# A nanobody against a cyanobacterial EF-hand protein

The target was an EF-hand domain-containing protein from Cyanophyceae, possibly a single domain of the full protein. The binding site covered a helical stretch in the middle of its chain, the loop that follows, and the nearby N-terminus.

Target sequence: MATEQELRSLFDKLDRDQDGKVSLNDIFLSPGLSTIILLETSTNTPQELLAQSNLDKNDSITYEELKKVVKKAGNLT

Starting nanobody (VHH) sequence: EVQLVESGGGLVQPGGSLTLSCAASGSDFSKSAMAWYRQAPGKKRELVAGILADGYLMYMDSVKGRFTISRDNAKNSVYLQMNSLRAEDTAVYYCTAVVPLGGPYNYKKYWGQGTLVTVSS

All structures and effects here were computed rather than measured, with each outcome drawn from a comparison of predicted interfaces. Each candidate was built on the best design so far, called the parent sequence. Residues are numbered sequentially along each chain, without an antibody numbering scheme.

## CDR3 and the target's central helices

The first candidate carried Y107F. In the binder's CDR3, Y107 rested against target P31, S34 and P46. The predicted effect was neutral for binding, and the parent sequence stayed. Phenylalanine kept those contacts and added target T35, which suggested that the tyrosine hydroxyl had contributed little.

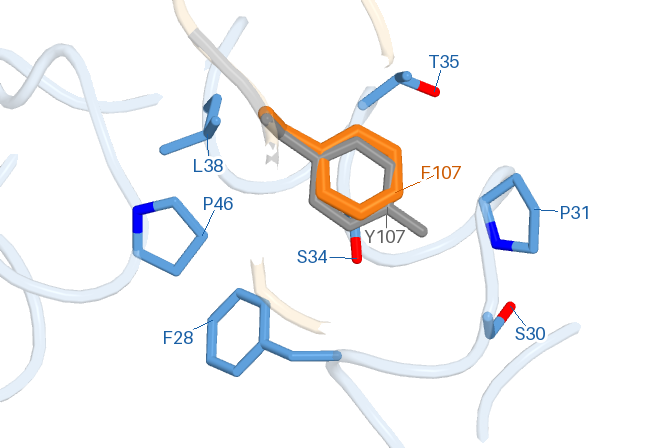
Y107F, with the old side chain in gray, the new one in orange, and target residues including P31, S34, T35 and P46 in blue. Here and below, any dashes link polar atoms that lie close in one sampled model; the description keeps to bonds found in a majority of the models.

The next swap, Y107W, replaced the same tyrosine beside target P31, S34 and P46. This variant was predicted to bind far more strongly and became the parent sequence. Tryptophan kept the packing, reached target T35, and formed hydrogen bonds to target S34 and the backbone of F28. Since phenylalanine had also reached T35, the gain more likely came from the broader indole ring and its ability to hydrogen-bond.

Shifts elsewhere may have helped. Binder L47 met target L39, binder Y56 engaged target A2 and T3, and binder D54 no longer sat near the like charge of target E6. Binder Y105, however, lost its backbone hydrogen bond with target F28.

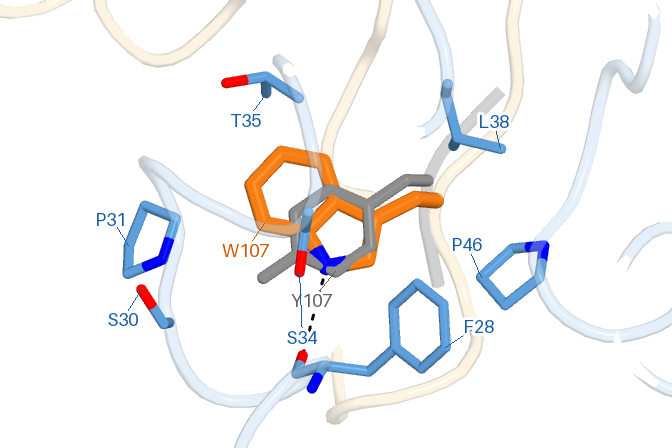
Y107W among target F28, P31, S34, T35 and P46.

Y59F+V98D+K108T changed CDR2 and CDR3 together. Binder Y59 had shared a backbone hydrogen bond with target M1, V98 had nestled against target T35, L38 and L39, and K108 had leaned on target T45. In the prediction, the combination appeared severely detrimental to binding, and it was dropped. No reliable bound arrangement emerged. Burying a charged aspartate against leucines was a plausible cause, although V98D was not tested alone.

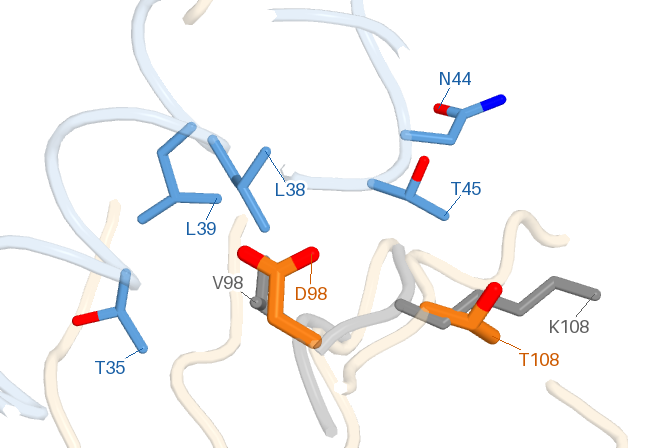
V98D and K108T, overlaid on the parent's pose, with target T35, L38, L39, N44 and T45.

Y105G removed a CDR3 side chain. The tyrosine had contacted target N25, F28, P46, L50 and K57 and hydrogen-bonded to the backbones of L24, N25 and K57, while its own backbone bonded to target Q47. Computationally, the binder carrying Y105G bound better than the parent sequence, and the swap was carried forward.

Glycine only grazed target F28, L29 and P46, and binder P104 lost its packing against target L29, so the contacts did not explain the gain. Perhaps accommodating the tyrosine had strained the loop.

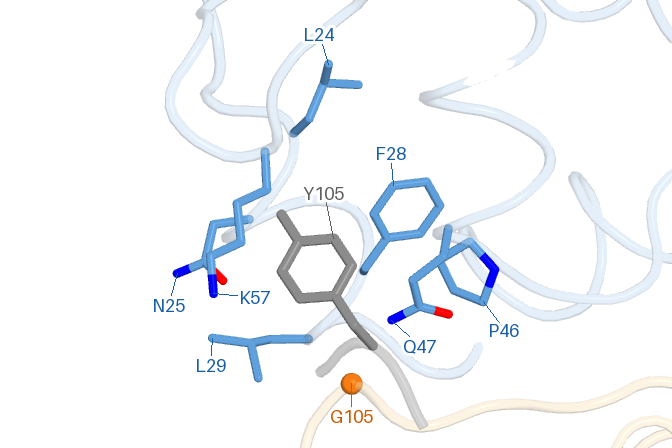
Y105G near target N25, F28, L29, P46, Q47 and K57.

K108R exchanged one positive side chain for another where the binder's lysine lay against target T45. When it was modeled, the complex was essentially unaffected, and lysine was retained. Arginine made the same contact, and its guanidinium group apparently found no additional partner.

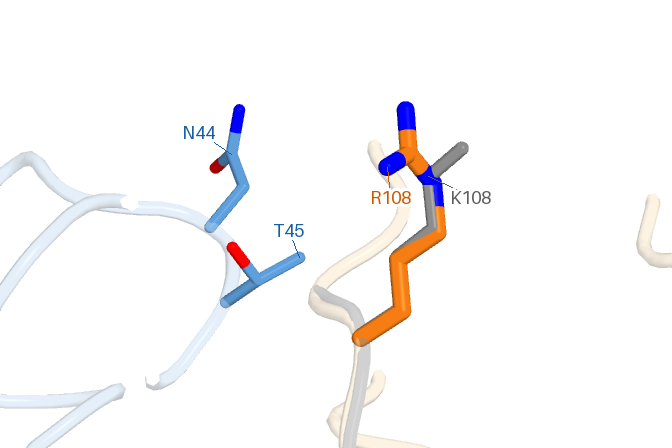
K108R beside target N44 and T45.

## CDR1 and CDR2 around target T35, I36 and L39

A33T enlarged a CDR1 alanine that touched target T35. The computed effect was unfavorable for binding, so alanine stayed. Threonine hydrogen-bonded to target T35 and packed against both T35 and L39, while binder L52 picked up target G32. However, binder Y56 lost target A2 and T3, and binder M58 lost target E40. The branched side chain may have nudged the nanobody enough to trade CDR2 contacts for a local hydrogen bond.

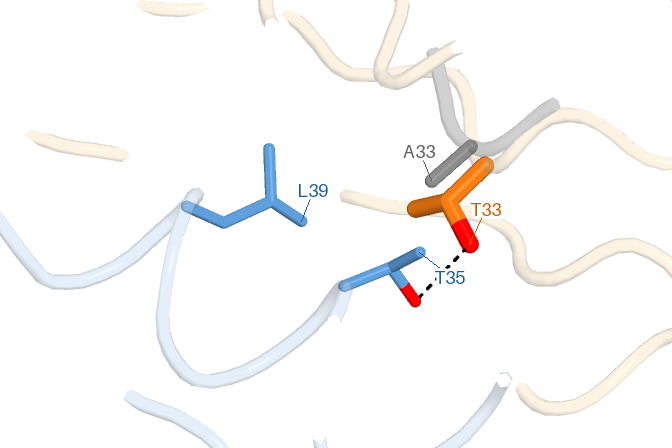
A33T facing target T35 and L39.

In A33G+A35V+K108P, the two CDR1 alanines had touched target T35 and L39 respectively, and the CDR3 lysine had touched target T45. The variant was expected to bind far less strongly and was set aside. It could not be placed on the target with confidence. Glycine might have left a gap, valine might have crowded target L39, or proline might have distorted CDR3, but this candidate could not separate those possibilities.

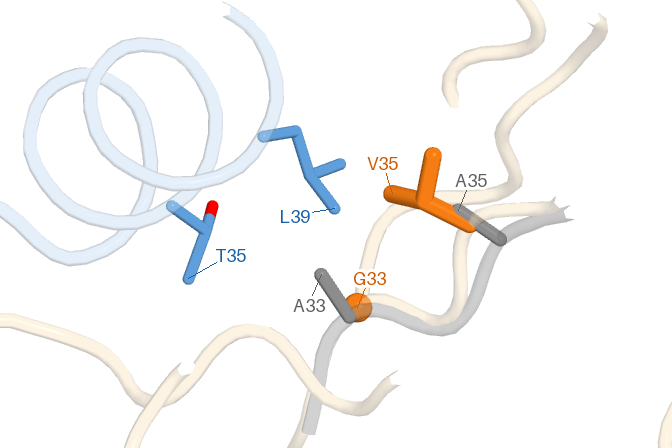
A33G and A35V, overlaid on the parent's pose, with target T35 and L39.

L52I altered a CDR2 leucine that sat against target I36. The swap appeared detrimental to predicted binding and was not kept. Isoleucine still touched I36, so the contacts offered no clear explanation. It branches closer to the backbone than leucine, and that shape may have fitted less comfortably despite the similar size and hydrophobicity.

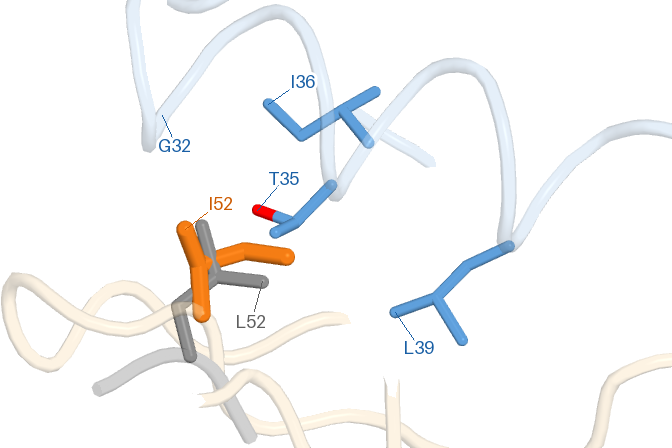
L52I near target G32, T35, I36 and L39.

## CDR2 at the target's N-terminus, and the far side of CDR3

M58F+G105L+K109M involved three different binder environments. M58 in CDR2 had lain against target M1, A2, I36 and E40, whereas G105 had only brushed target F28, L29 and P46. K109 in CDR3 had hydrogen-bonded to the backbones of target L38, T41 and T43, packed against L38 and N44, and paired its own backbone with that of N44.

Computationally, this binder compared very unfavorably with the parent sequence and was discarded. No dependable complex was obtained. A lysine ammonium group can donate hydrogen bonds to several backbone carbonyls at once, which methionine cannot do. That made K109M a reasonable suspect, though its effect was not isolated.

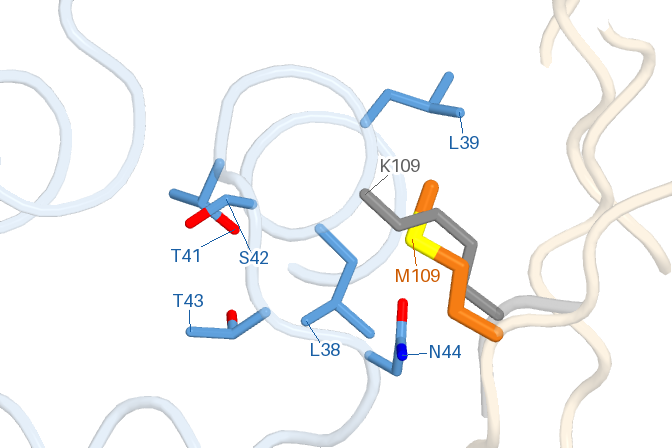
K109M, overlaid on the parent's pose, with target L38, T41, S42, T43 and N44.

Y59F was then tried alone, at a CDR2 position that by now made only glancing contact with target M1. When it was modeled, the complex was about as stable as before, and the parent sequence stood. Phenylalanine showed a backbone-to-backbone hydrogen bond with M1, an interaction that needs no hydroxyl. The result suggested that the earlier Y59F+V98D+K108T loss had come from its other swaps.

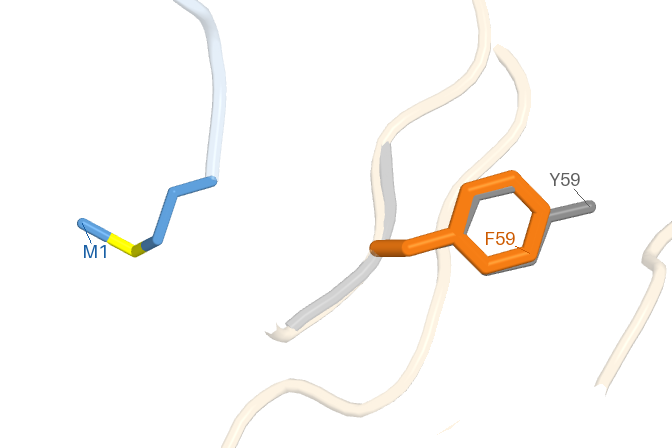
Y59F beside target M1.

M58V+Y59F+W107M combined that swap with two others. Binder M58 had spanned target M1, A2, I36 and E40, and Y59 had skimmed target M1. Binder W107 had covered target P31, S34, T35, L38 and P46, with hydrogen bonds to F28 and S34. The predicted effect was strongly unfavorable for binding, and none of the swaps was kept.

Valine reached only target T3, and phenylalanine scarcely met target A2. Methionine preserved most of the tryptophan's packing but lost target T35 and the hydrogen bonds. Binder A33, A35 and Y56 also lost their packing against target T35, L39 and A2, respectively. With Y59F neutral alone, the likely causes were M58V, W107M or both.

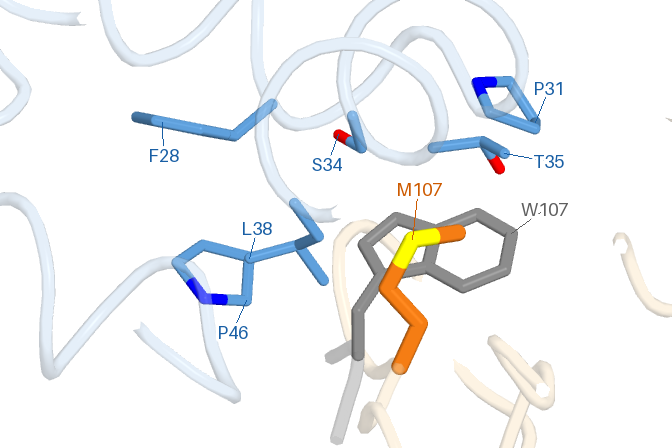
W107M among target F28, P31, S34, T35, L38 and P46.

K108G removed the CDR3 side chain that rested on target T45. By the prediction, the variant probably bound about as strongly as the parent sequence, which was retained. Glycine hardly reached target N44 and T45. Since both arginine and glycine were tolerated, the lysine's contact seemed to be worth little.

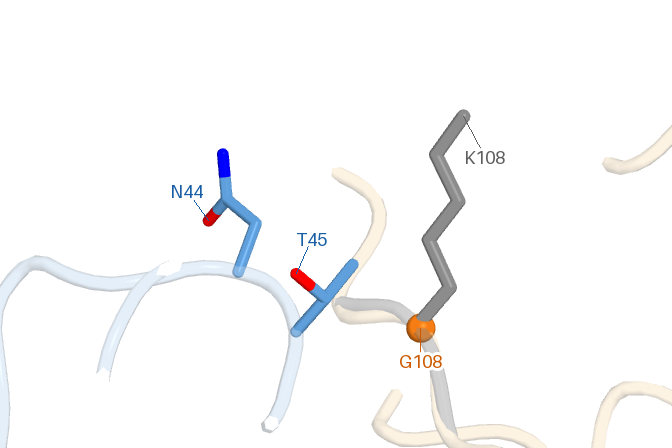
K108G next to target N44 and T45.

## The tip of CDR3

P104W put a large aromatic residue in place of a binder proline that only just reached target L29. In the model it appeared detrimental to binding, and proline stayed. Tryptophan packed against target N25, L29 and K57 and hydrogen-bonded to both the side chain and backbone of N25, while binder M58 lost target I36. The added contacts may not have repaid the loss of proline's restraint on the loop.

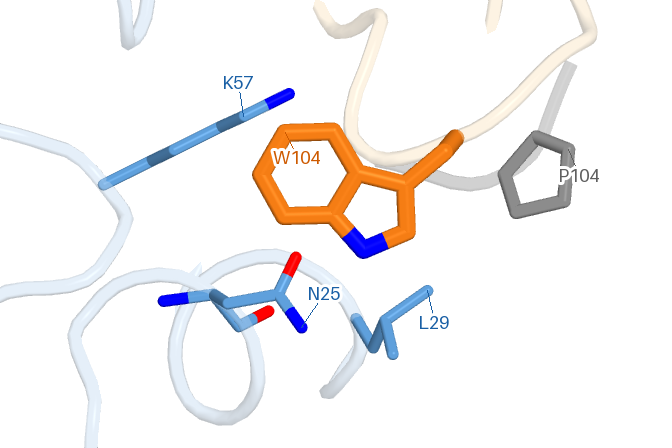
P104W with target N25, L29 and K57.

G105L gave a side chain back to the binder position hovering near target F28, L29 and P46. Computationally, this binder bound comparably to the parent sequence, so glycine remained. Leucine contacted target F28, P46 and K57, and its backbone hydrogen-bonded to target Q47. Binder M58 again lost target I36, so that loss alone was unlikely to explain the P104W result.

Position 105 thus accepted glycine or leucine, with no apparent reward for extra contacts. This also pointed to M58F, K109M or their combination as the trouble in M58F+G105L+K109M.

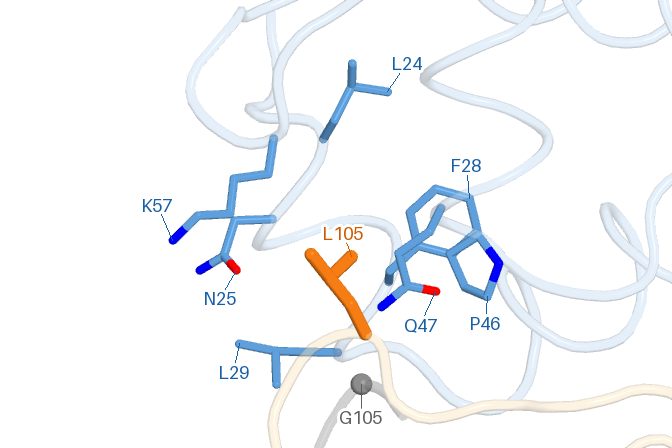
G105L near target F28, L29, P46, Q47 and K57.

## The base of CDR3 and neighboring CDR1

M34L+T96S+P100L changed one binder residue in CDR1 and two in CDR3. M34 and P100 had no persistent contact with the target, and T96 lightly brushed target L39. When the combination was modeled, the complex was stabilized, and this candidate became the parent sequence. None of the new residues held a steady target contact, so direct interactions did not account for the gain. Altered internal packing or loop posture was possible, but no single swap could be credited.

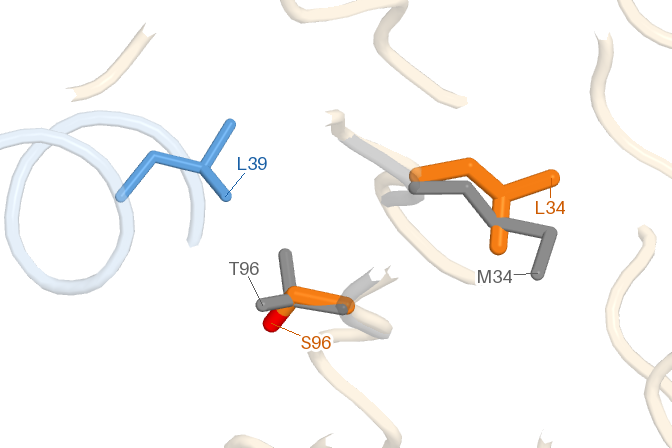
T96S and M34L, shown with target L39.

V98F enlarged the CDR3 valine seated against target T35, L38 and L39. The computed effect was strongly unfavorable for binding, and valine was kept. The prediction gave no trustworthy placement on the target. Because phenylalanine is also hydrophobic, its bulk was the likely problem. Together with the candidate containing V98D, this suggested a snug site suited to a compact nonpolar side chain.

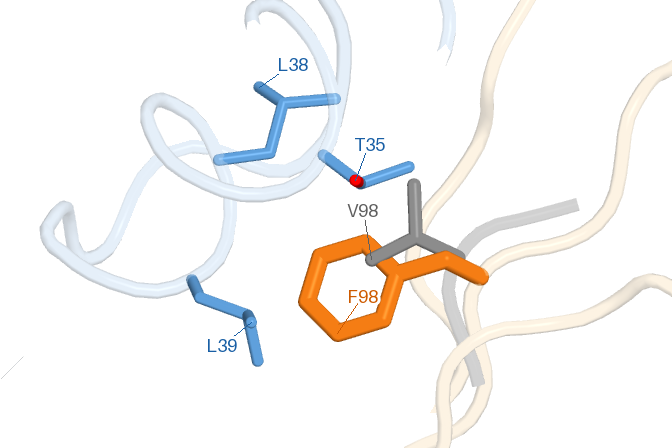
V98F with target T35, L38 and L39.

## The interface as a whole

The best design carried M34L+T96S+P100L+Y105G+Y107W. It ranked far above the start in predicted binding, and its interface was modeled with confidence.

Final nanobody sequence: EVQLVESGGGLVQPGGSLTLSCAASGSDFSKSALAWYRQAPGKKRELVAGILADGYLMYMDSVKGRFTISRDNAKNSVYLQMNSLRAEDTAVYYCSAVVLLGGPGNWKKYWGQGTLVTVSS

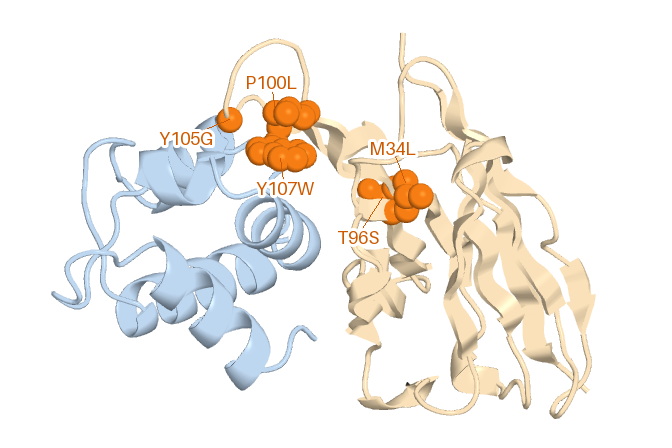
The final complex, with the target in pale blue, the binder in pale orange, and side chains that differ from the start as orange spheres.

The predictions favored tryptophan at binder position 107, where it covered target P31, S34, T35 and P46 and hydrogen-bonded to S34 and the F28 backbone. Around target T35, L38 and L39, they favored the binder's small nonpolar A33 and V98, with A35 alongside, and they preferred leucine to isoleucine at binder position 52 against target I36.

Binder K109 tied into the backbone of the target loop, and binder M58 bridged the target's N-terminus and helix. Like A35, both seemed worth preserving, although they were changed only in combinations. The untested framework residues Y37, L47 and W111 added contacts with target M1, L39 and N44. Binder positions 59 and 108 tolerated the single swaps tried, and glycine or leucine served at 105.

The predictions disfavored extra bulk at binder positions 33 and 98, tryptophan at 104 and tyrosine at 105. Less directly, they argued against a charge at 98 and against giving up the hydrogen-bonding side chains at 107 and 109.